A minibinder against a bacterial DUF2059 domain

The starting design was an 88-residue minibinder that laid its second helix across a largely helical target, a bacterial DUF2059 domain-containing protein.

Target sequence: MFKLDENLLKELGLGTLPAAEKNKMLGHIYETLEMRVGMKLAEQMSNEQLDEFEAFIDKNDEAGALKWLETNFPNYKQVVADELESLKAEIKQAAPQIIAASQADHGQTAT

Starting design: SSLRKARRIIASLEERIRRQAEKLARFRERRRRRGGEEDSEEDEEIEEEEEEELEELEREYRIWIVFYGLTMIFHREFFDDDDDDDDR

Predicted complex (target, then binder):
Amino acid sequence: MFKLDENLLKELGLGTLPAAEKNKMLGHIYETLEMRVGMKLAEQMSNEQLDEFEAFIDKNDEAGALKWLETNFPNYKQVVADELESLKAEIKQAAPQIIAASQADHGQTAT
Amino acid sequence: SSLRKARRIIASLEERIRRQAEKLARFRERRRRRGGEEDSEEDEEIEEEEEEELEELEREYRIWIVFYGLTMIFHREFFDDDDDDDDR
């Protein structure tokens, strides 16, 4: 559905981060994105819809949960895209501070 | 890892919801047994505050359930490759 990789980080101005910090940043982006999408979808779900979705979760039914989501929220991919664009803008604005914090840690901790 | 974190948070919220619901039920039982009307305004405010706390916990629970479901769906396709043995 969506793919977050080093090309994204380069686009956001984070291409110079050390590899370990890039991996952490990608993980944070994934978690933050899913939380924001989750909040948006939870807002839109009725109590009945949430109960239906939870039933698939309780059964560990991945395919059923995906089919349910596609049926009840056919626009969910747009929600993901919108939240990803918002998150990208936020990170791009913060990139200089993120890089500065990374460089301070590398320059200060080893000695 | 994301699923384990979400499961832990959900379990914590379930326990907190259970405790808050019991607290509210006990407060309502005390009010019913008193039958008194002179202190009902303060007790009504307290009950309302406890109801709001329960509603907030339930709202957080709903959000984490949806987050879990999204992770379950997409972790299988995009994230579930390398580090799935951090459980104990």

The binder's Val66, Leu70 and Ile73 rested on a mostly nonpolar surface that included the target's Val37, Gly38, Ala42 and Phe53, with the target's Glu34, Glu54 and Glu62 around the rim. All structures and effects here were computed predictions about that interface, and none was measured.

Each step began from the best design so far, and its swaps were dropped unless I say they were kept. Swapped residues are always the binder's, and the residues they touched are the target's.

Step 1. The binder received valine in place of Thr71, which hydrogen-bonded to Glu34, and arginine in place of Phe79, which touched Phe2, Tyr30 and Glu34. Its predicted grip tightened, and both swaps were kept. Val71 leaned on Glu34, Arg79 found no steady partner, and the binder's Phe67 reached Glu31. These contacts did not readily explain the gain.

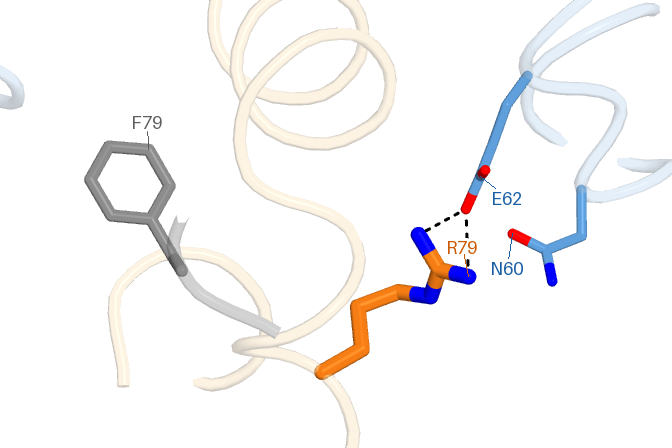
Arginine in place of Phe79, with the old binder laid onto the new pose and target Asn60 and Glu62 drawn; old side chains are gray, new ones orange and target residues blue. The close-ups each come from a single predicted structure, whose polar contacts are dashed; only those that persist from model to model count as bonds in the text.

Step 2. Histidine went in place of Arg62, which hydrogen-bonded to Asn47 and nearby backbone; leucine in place of Val66, which touched Gly38, Ala42 and Met45; and tyrosine in place of the unengaged Arg79. This was a large loss for predicted binding. No reliable placement emerged, though leucine may have crowded the shallow spot that valine had occupied.

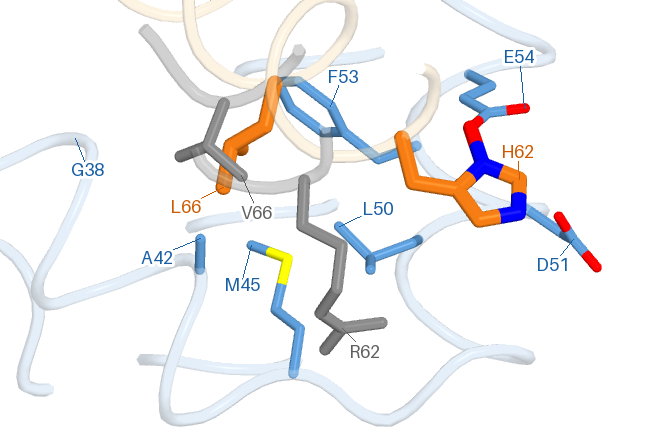
Leucine in place of Val66 and histidine in place of Arg62, with target Gly38, Ala42, Met45 and Leu50.

Step 3. Tryptophan went in place of Tyr68, which touched Ile57, and phenylalanine in place of Leu70, which touched Val37. What this did, basically, was sharply reduce modelled binding. Trp68 made no lasting contact, while Phe70 spread over Val37, Gly38, Leu41 and Leu69. The binder shifted, perhaps to accommodate the larger rings.

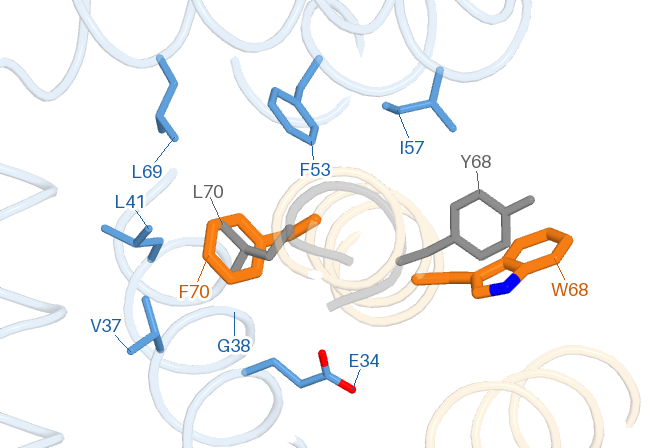
Phenylalanine in place of Leu70 and tryptophan in place of Tyr68, with target Val37, Leu41 and Ile57.

Step 4. Next came isoleucine in place of Val66, over Gly38, Ala42 and Met45, and tyrosine in place of Leu70, against Val37. With these applied, contact with the target was expected to weaken greatly. The binder could not be placed with confidence. Both swaps added bulk mid-interface, where room may have been scarce.

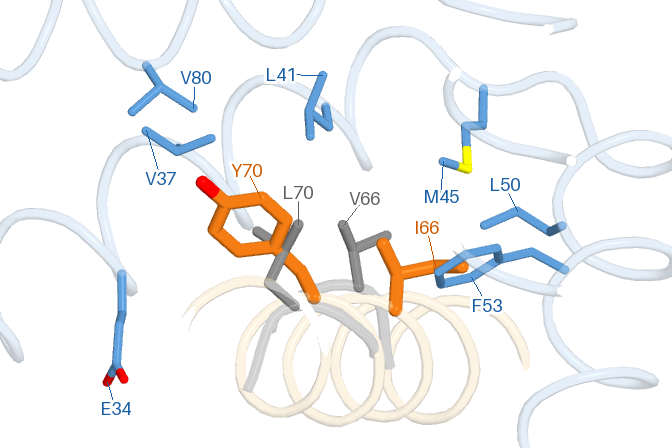
Isoleucine in place of Val66 and tyrosine in place of Leu70, with target Val37, Leu41 and Met45.

Step 5. Glutamine went in place of Ile63, which touched Met39, and alanine in place of Phe67, which touched Glu31, Glu34 and Met35. Predicted binding came out about equal to the best design so far. The binder shifted, bringing Gln63 onto Ala42 and Leu50, and Ala67 onto Gly38 and Met39. The new seating may have offset the missing ring.

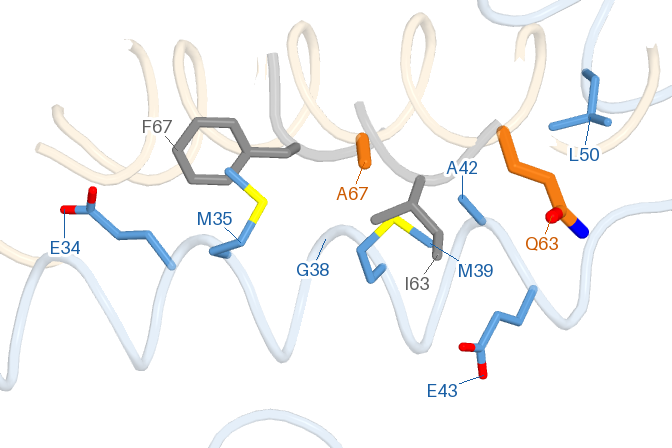
Alanine in place of Phe67 and glutamine in place of Ile63, with target Met35, Gly38, Met39 and Ala42.

Step 6. The binder took tyrosine in place of Phe67, beside Glu31, Glu34 and Met35; lysine in place of Leu70, against Val37; and arginine in place of Met72, beside Ile57, Asn60 and Glu62. Its modelled grip loosened drastically. No trustworthy arrangement appeared. Burying lysine's charge on a greasy surface was one plausible cause.

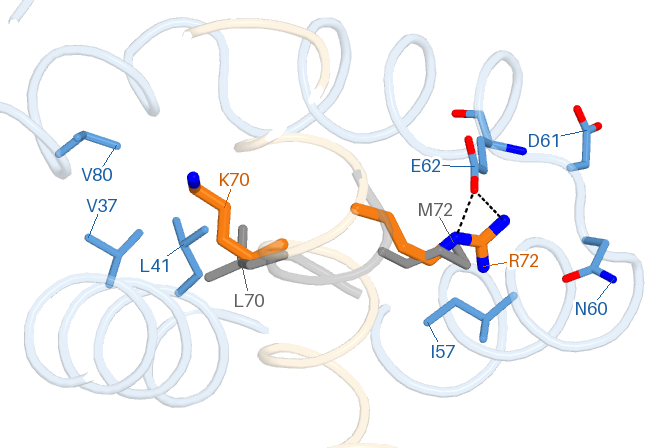
Arginine in place of Met72 and lysine in place of Leu70, with target Val37, Ile57 and Glu62.

Step 7. Leucine went in place of Phe74, which touched Met1, Phe2 and Tyr76; arginine in place of His75, which grazed Glu34; and leucine in place of Phe78, by then without a steady partner. The trio was a gain for predicted binding and was kept.

As the binder shifted, Leu74 met Glu34, Val37 and Tyr76, Arg75 formed a salt bridge with Glu34, and Leu78 settled among Phe2, Tyr30, Leu33 and Val80. The binder's Arg59 also hydrogen-bonded to the backbone of Glu43 and Met45. A filled hydrophobic pocket beside a matched charge pair probably helped, though no single swap could be credited.

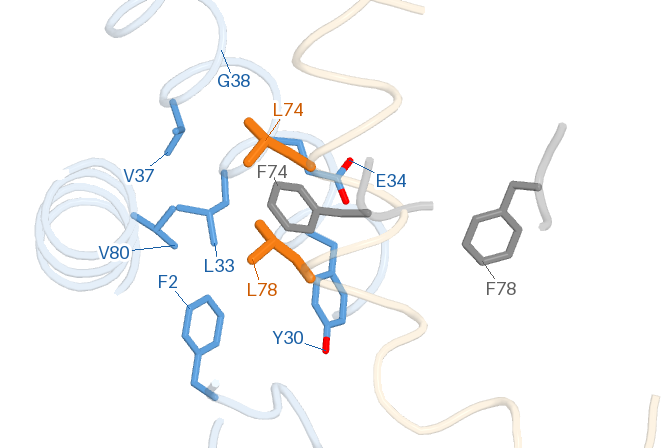
Leucines in place of Phe74 and Phe78, with target Phe2, Tyr30, Leu33, Val37 and Val80.

Step 8. Proline went in place of Ser2, which touched Met35; arginine in place of the unengaged Ile9; and leucine in place of Arg62, which now touched Leu50 and paired with Asp51. What this did was reduce predicted binding. None of the new residues held a steady contact, and the binder moved. Its Arg59 lost the backbone hydrogen bonds, which may have contributed.

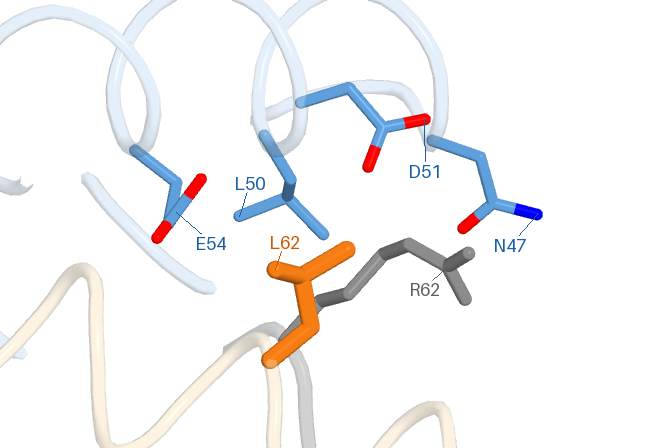
Leucine in place of Arg62, with target Asn47, Leu50, Asp51 and Glu54.

Step 9. Valine went in place of Ile63, on Met39 and Leu50, and leucine in place of Glu77, on Leu66. Contact with the target was expected to persist roughly unchanged. Val63 kept its partners and added Ala42, while Leu77 added Tyr76. Both positions seemed to allow some latitude.

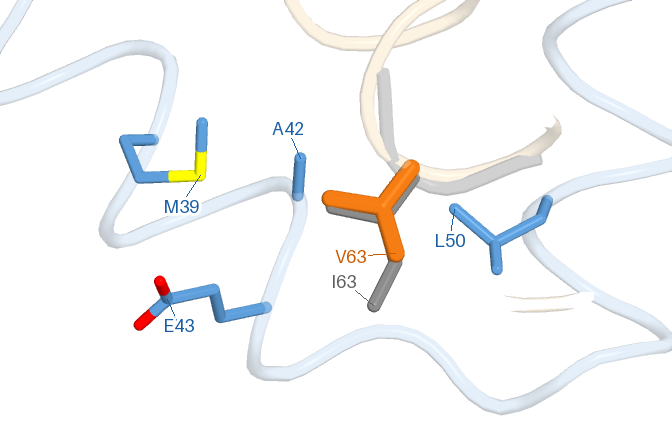
Valine in place of Ile63, with target Met39, Ala42 and Leu50.

Step 10. Leucine went in place of Arg62, the partner of Leu50 and Asp51, and isoleucine in place of Leu70, now among Gly38, Leu41, Ala42, Phe53 and Leu69. Computed binding came out weaker than for the best design so far. Leu62 touched Leu50 and Glu54 without a salt bridge, and Ile70 missed Leu69. Isoleucine, branching nearer the backbone, may have fitted this hollow less well.

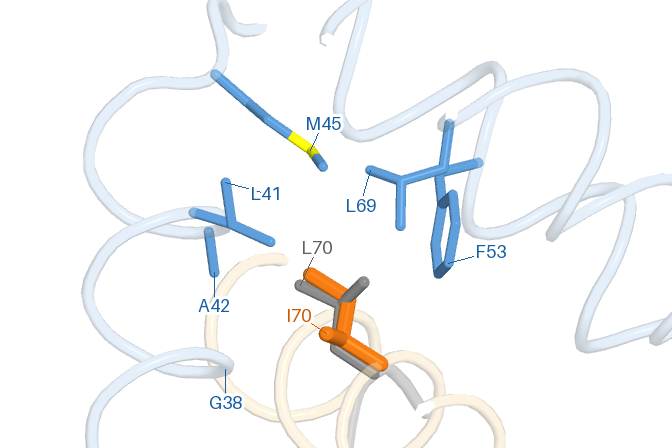
Isoleucine in place of Leu70, with target Gly38, Leu41, Phe53 and Leu69.

Step 11. The binder took tryptophan in place of Val66, among Ala42, Met45, Leu50 and Phe53; asparagine in place of Leu74, on Glu34, Val37 and Tyr76; and phenylalanine in place of Arg79, which now touched Tyr30 and paired with Glu34. Its predicted grip loosened severely. No dependable complex emerged. Crowding, a buried polar group and a lost salt bridge were all possible causes.

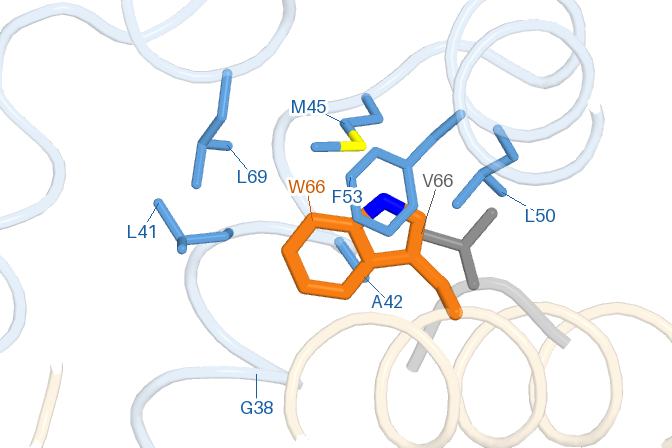
Tryptophan in place of Val66, with target Ala42, Met45, Leu50 and Phe53.

Step 12. Leucine went in place of Arg62, beside Leu50 and Asp51, and also in place of Trp64, which lay on Met39. The pair was a loss for modelled binding. Leu62 touched Leu50 and Glu54, but Leu64 only brushed Met39, suggesting that the broad tryptophan ring had covered that methionine better.

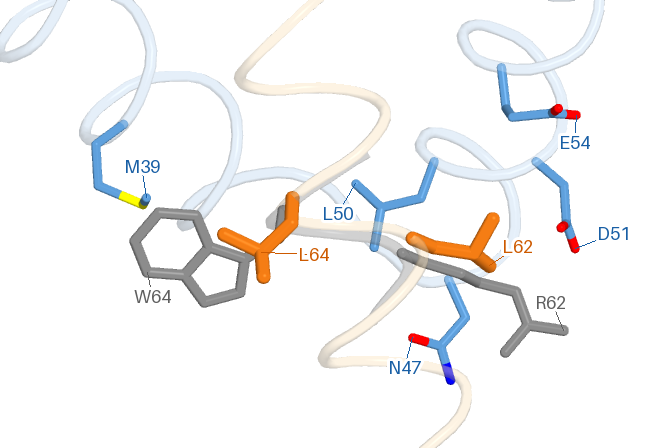
Leucines in place of Arg62 and Trp64, with target Met39, Leu50 and Asp51.

Step 13. Leucine in place of Arg62, beside Leu50 and Asp51, came with alanine in place of Val66, among Ala42, Met45, Leu50 and Phe53. What this did, basically, was leave predicted binding as it was. Leu62 met Leu50 and Glu54, Ala66 kept only Phe53, and the binder's Leu70 reached Met45. The Asp51 salt bridge thus looked dispensable, at least alongside a smaller residue at 66.

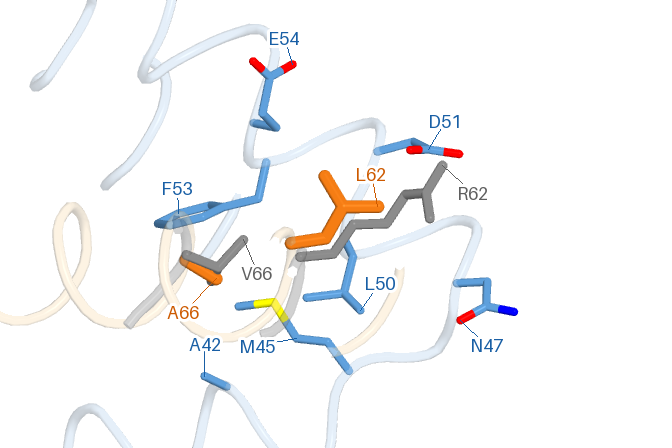
Alanine in place of Val66 and leucine in place of Arg62, with target Leu50, Asp51 and Phe53.

Step 14. Phenylalanine went in place of Ile65, on Glu54, and aspartate in place of Glu77, on Leu66. Contact was expected to weaken greatly. Phe65 lay against Glu54, Ile57 and Asp58, while Asp77 left Leu66 and hydrogen-bonded to Tyr76. A ring between acidic side chains may have been a poor match, but the contacts did not explain so large a drop.

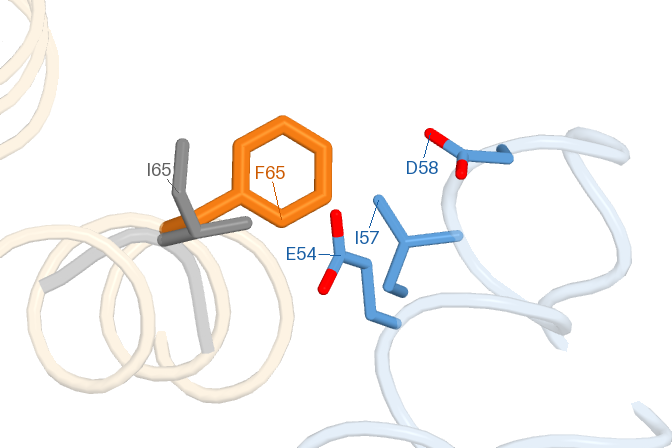
Phenylalanine in place of Ile65, with target Glu54, Ile57 and Asp58.

Step 15. Phenylalanines went in place of Val71, on Glu34 and Met35, and Leu74, on Glu34, Val37 and Tyr76. Predicted binding came out far weaker than for the best design so far. Phe71 kept the same partners and Phe74 traded Glu34 for Val80. The binder shifted and its Arg59 lost the backbone bonds, as though the rings had pushed the helix out of its seat.

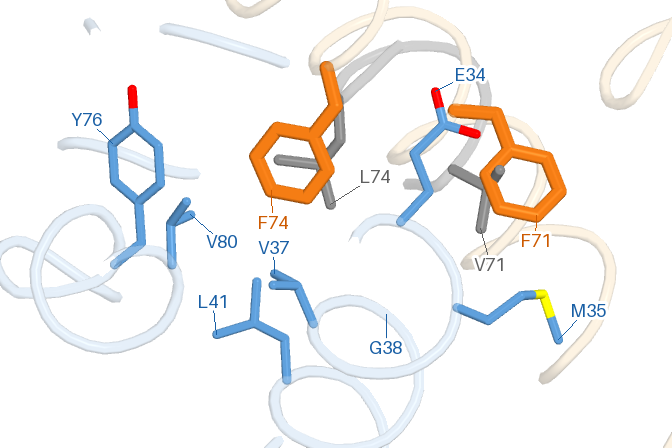
Phenylalanines in place of Leu74 and Val71, with target Glu34, Met35, Val37 and Val80.

Step 16. The binder received histidine in place of Arg62, beside Leu50 and Asp51, and alanine in place of Gly69, which skimmed Phe53 and Ile57. Its modelled grip tightened, and both swaps were kept. His62 touched Leu50 and hydrogen-bonded to Glu54, while Ala69 rested on Ile57. Alanine may have filled a small gap and steadied the helix. Histidine had also appeared in step 2, so that loss probably reflected its companions or the earlier seating.

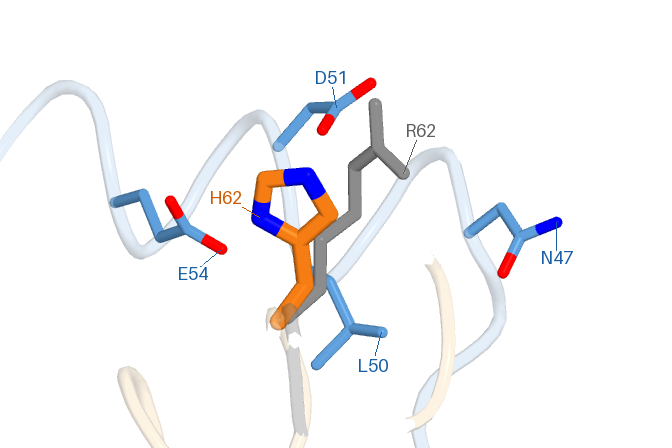
Histidine in place of Arg62, with target Leu50, Asp51 and Glu54.

Step 17. Glutamate went in place of Ser2, on Met35; glutamine in place of Leu74, on Glu34 and Val37; and proline in place of Arg75, which paired with Glu34. This was a heavy loss for predicted binding. The binder found no convincing position. Proline could have disrupted the helix as well as removing the salt bridge, and glutamine likely suited Val37 poorly.

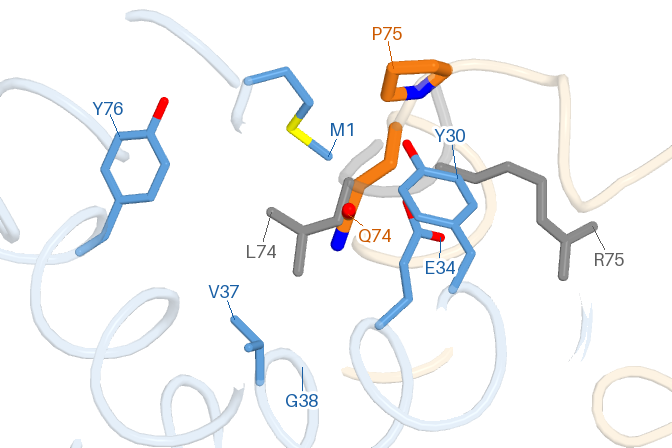
Glutamine in place of Leu74 and proline in place of Arg75, with target Tyr30, Glu34 and Val37.

Step 18. Tyrosine went in place of His62, which touched Leu50 and bonded to Glu54, and phenylalanine in place of Leu78, among Met1, Phe2, Tyr30, Leu33 and Val80. What this did was reduce computed binding. Tyr62 kept its neighbours but lost the hydrogen bond, and Phe78 traded Met1 for Glu34. Either the missing bond or a poorer pocket fit could have been responsible.

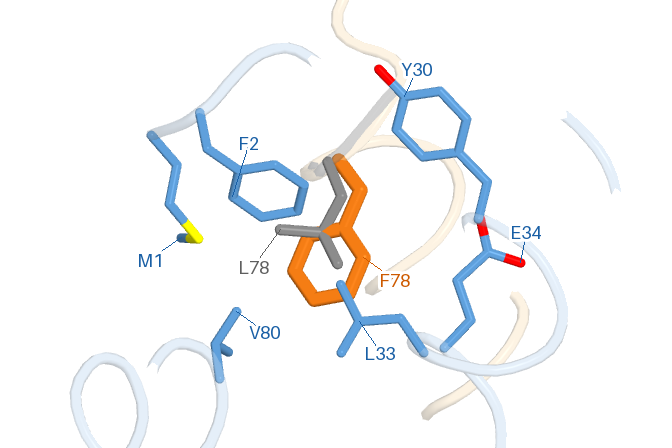
Phenylalanine in place of Leu78, with target Phe2, Tyr30, Leu33 and Val80.

Step 19. Glutamate went in place of Arg59, which hydrogen-bonded to Asn47 and the backbone of Glu43 and Met45, and glycine in place of Arg75, the partner of Glu34. Contact was expected to weaken drastically. No credible placement remained. Glutamate cannot normally donate hydrogen bonds and glycine cannot form a salt bridge, so anchors at both ends were probably lost.

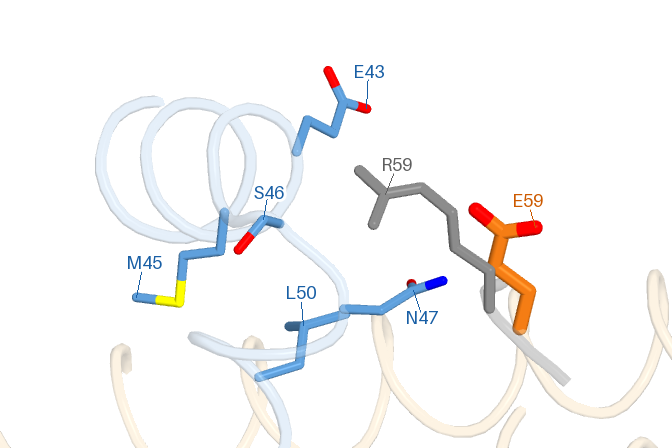
Glutamate in place of Arg59, with target Glu43, Met45 and Asn47.

The best design overall came from step 16 and carried the swaps of steps 1, 7 and 16. It had a confidently modelled interface and was predicted to bind far better than the start.

Final design: SSLRKARRIIASLEERIRRQAEKLARFRERRRRRGGEEDSEEDEEIEEEEEEELEELEREYHIWIVFYALVMILRRELRDDDDDDDDR

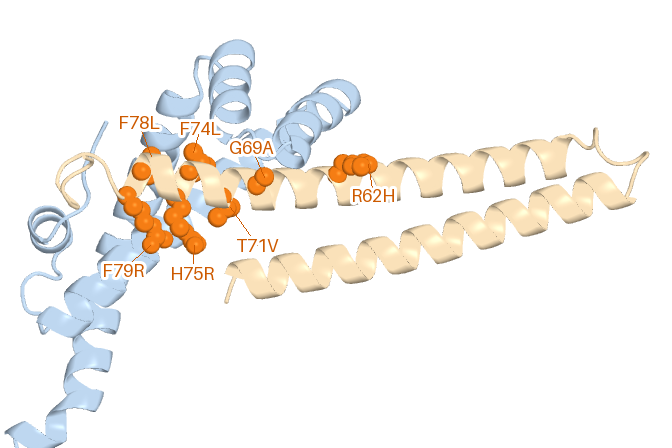
The whole final complex, with the target pale blue, the binder pale orange and side chains that differ from the start as orange spheres.

So what did this target want? The predictions favored a helix with modest nonpolar side chains down its centre: valine or alanine at binder position 66, alanine at 69, leucine at 70 and 74, valine at 71, and leucine at 78 in the pocket by the target's Phe2, Tyr30 and Leu33. Tryptophan at 64 covered the target's Met39, while positions 63 and 67 seemed more forgiving.

Around that core, the predictions favored hydrogen-bond donors and positive charge: arginine at 59 for the target's backbone and Asn47, histidine at 62 for its Glu54, arginines at 75 and 79 for its Glu34, and arginine at 76 for its Glu62. Since swaps always came in groups, these preferences remained inferences. The predictions argued against extra bulk at 66, 70 and 71, polar side chains at 70 and 74, and helix-disrupting proline or glycine at 75.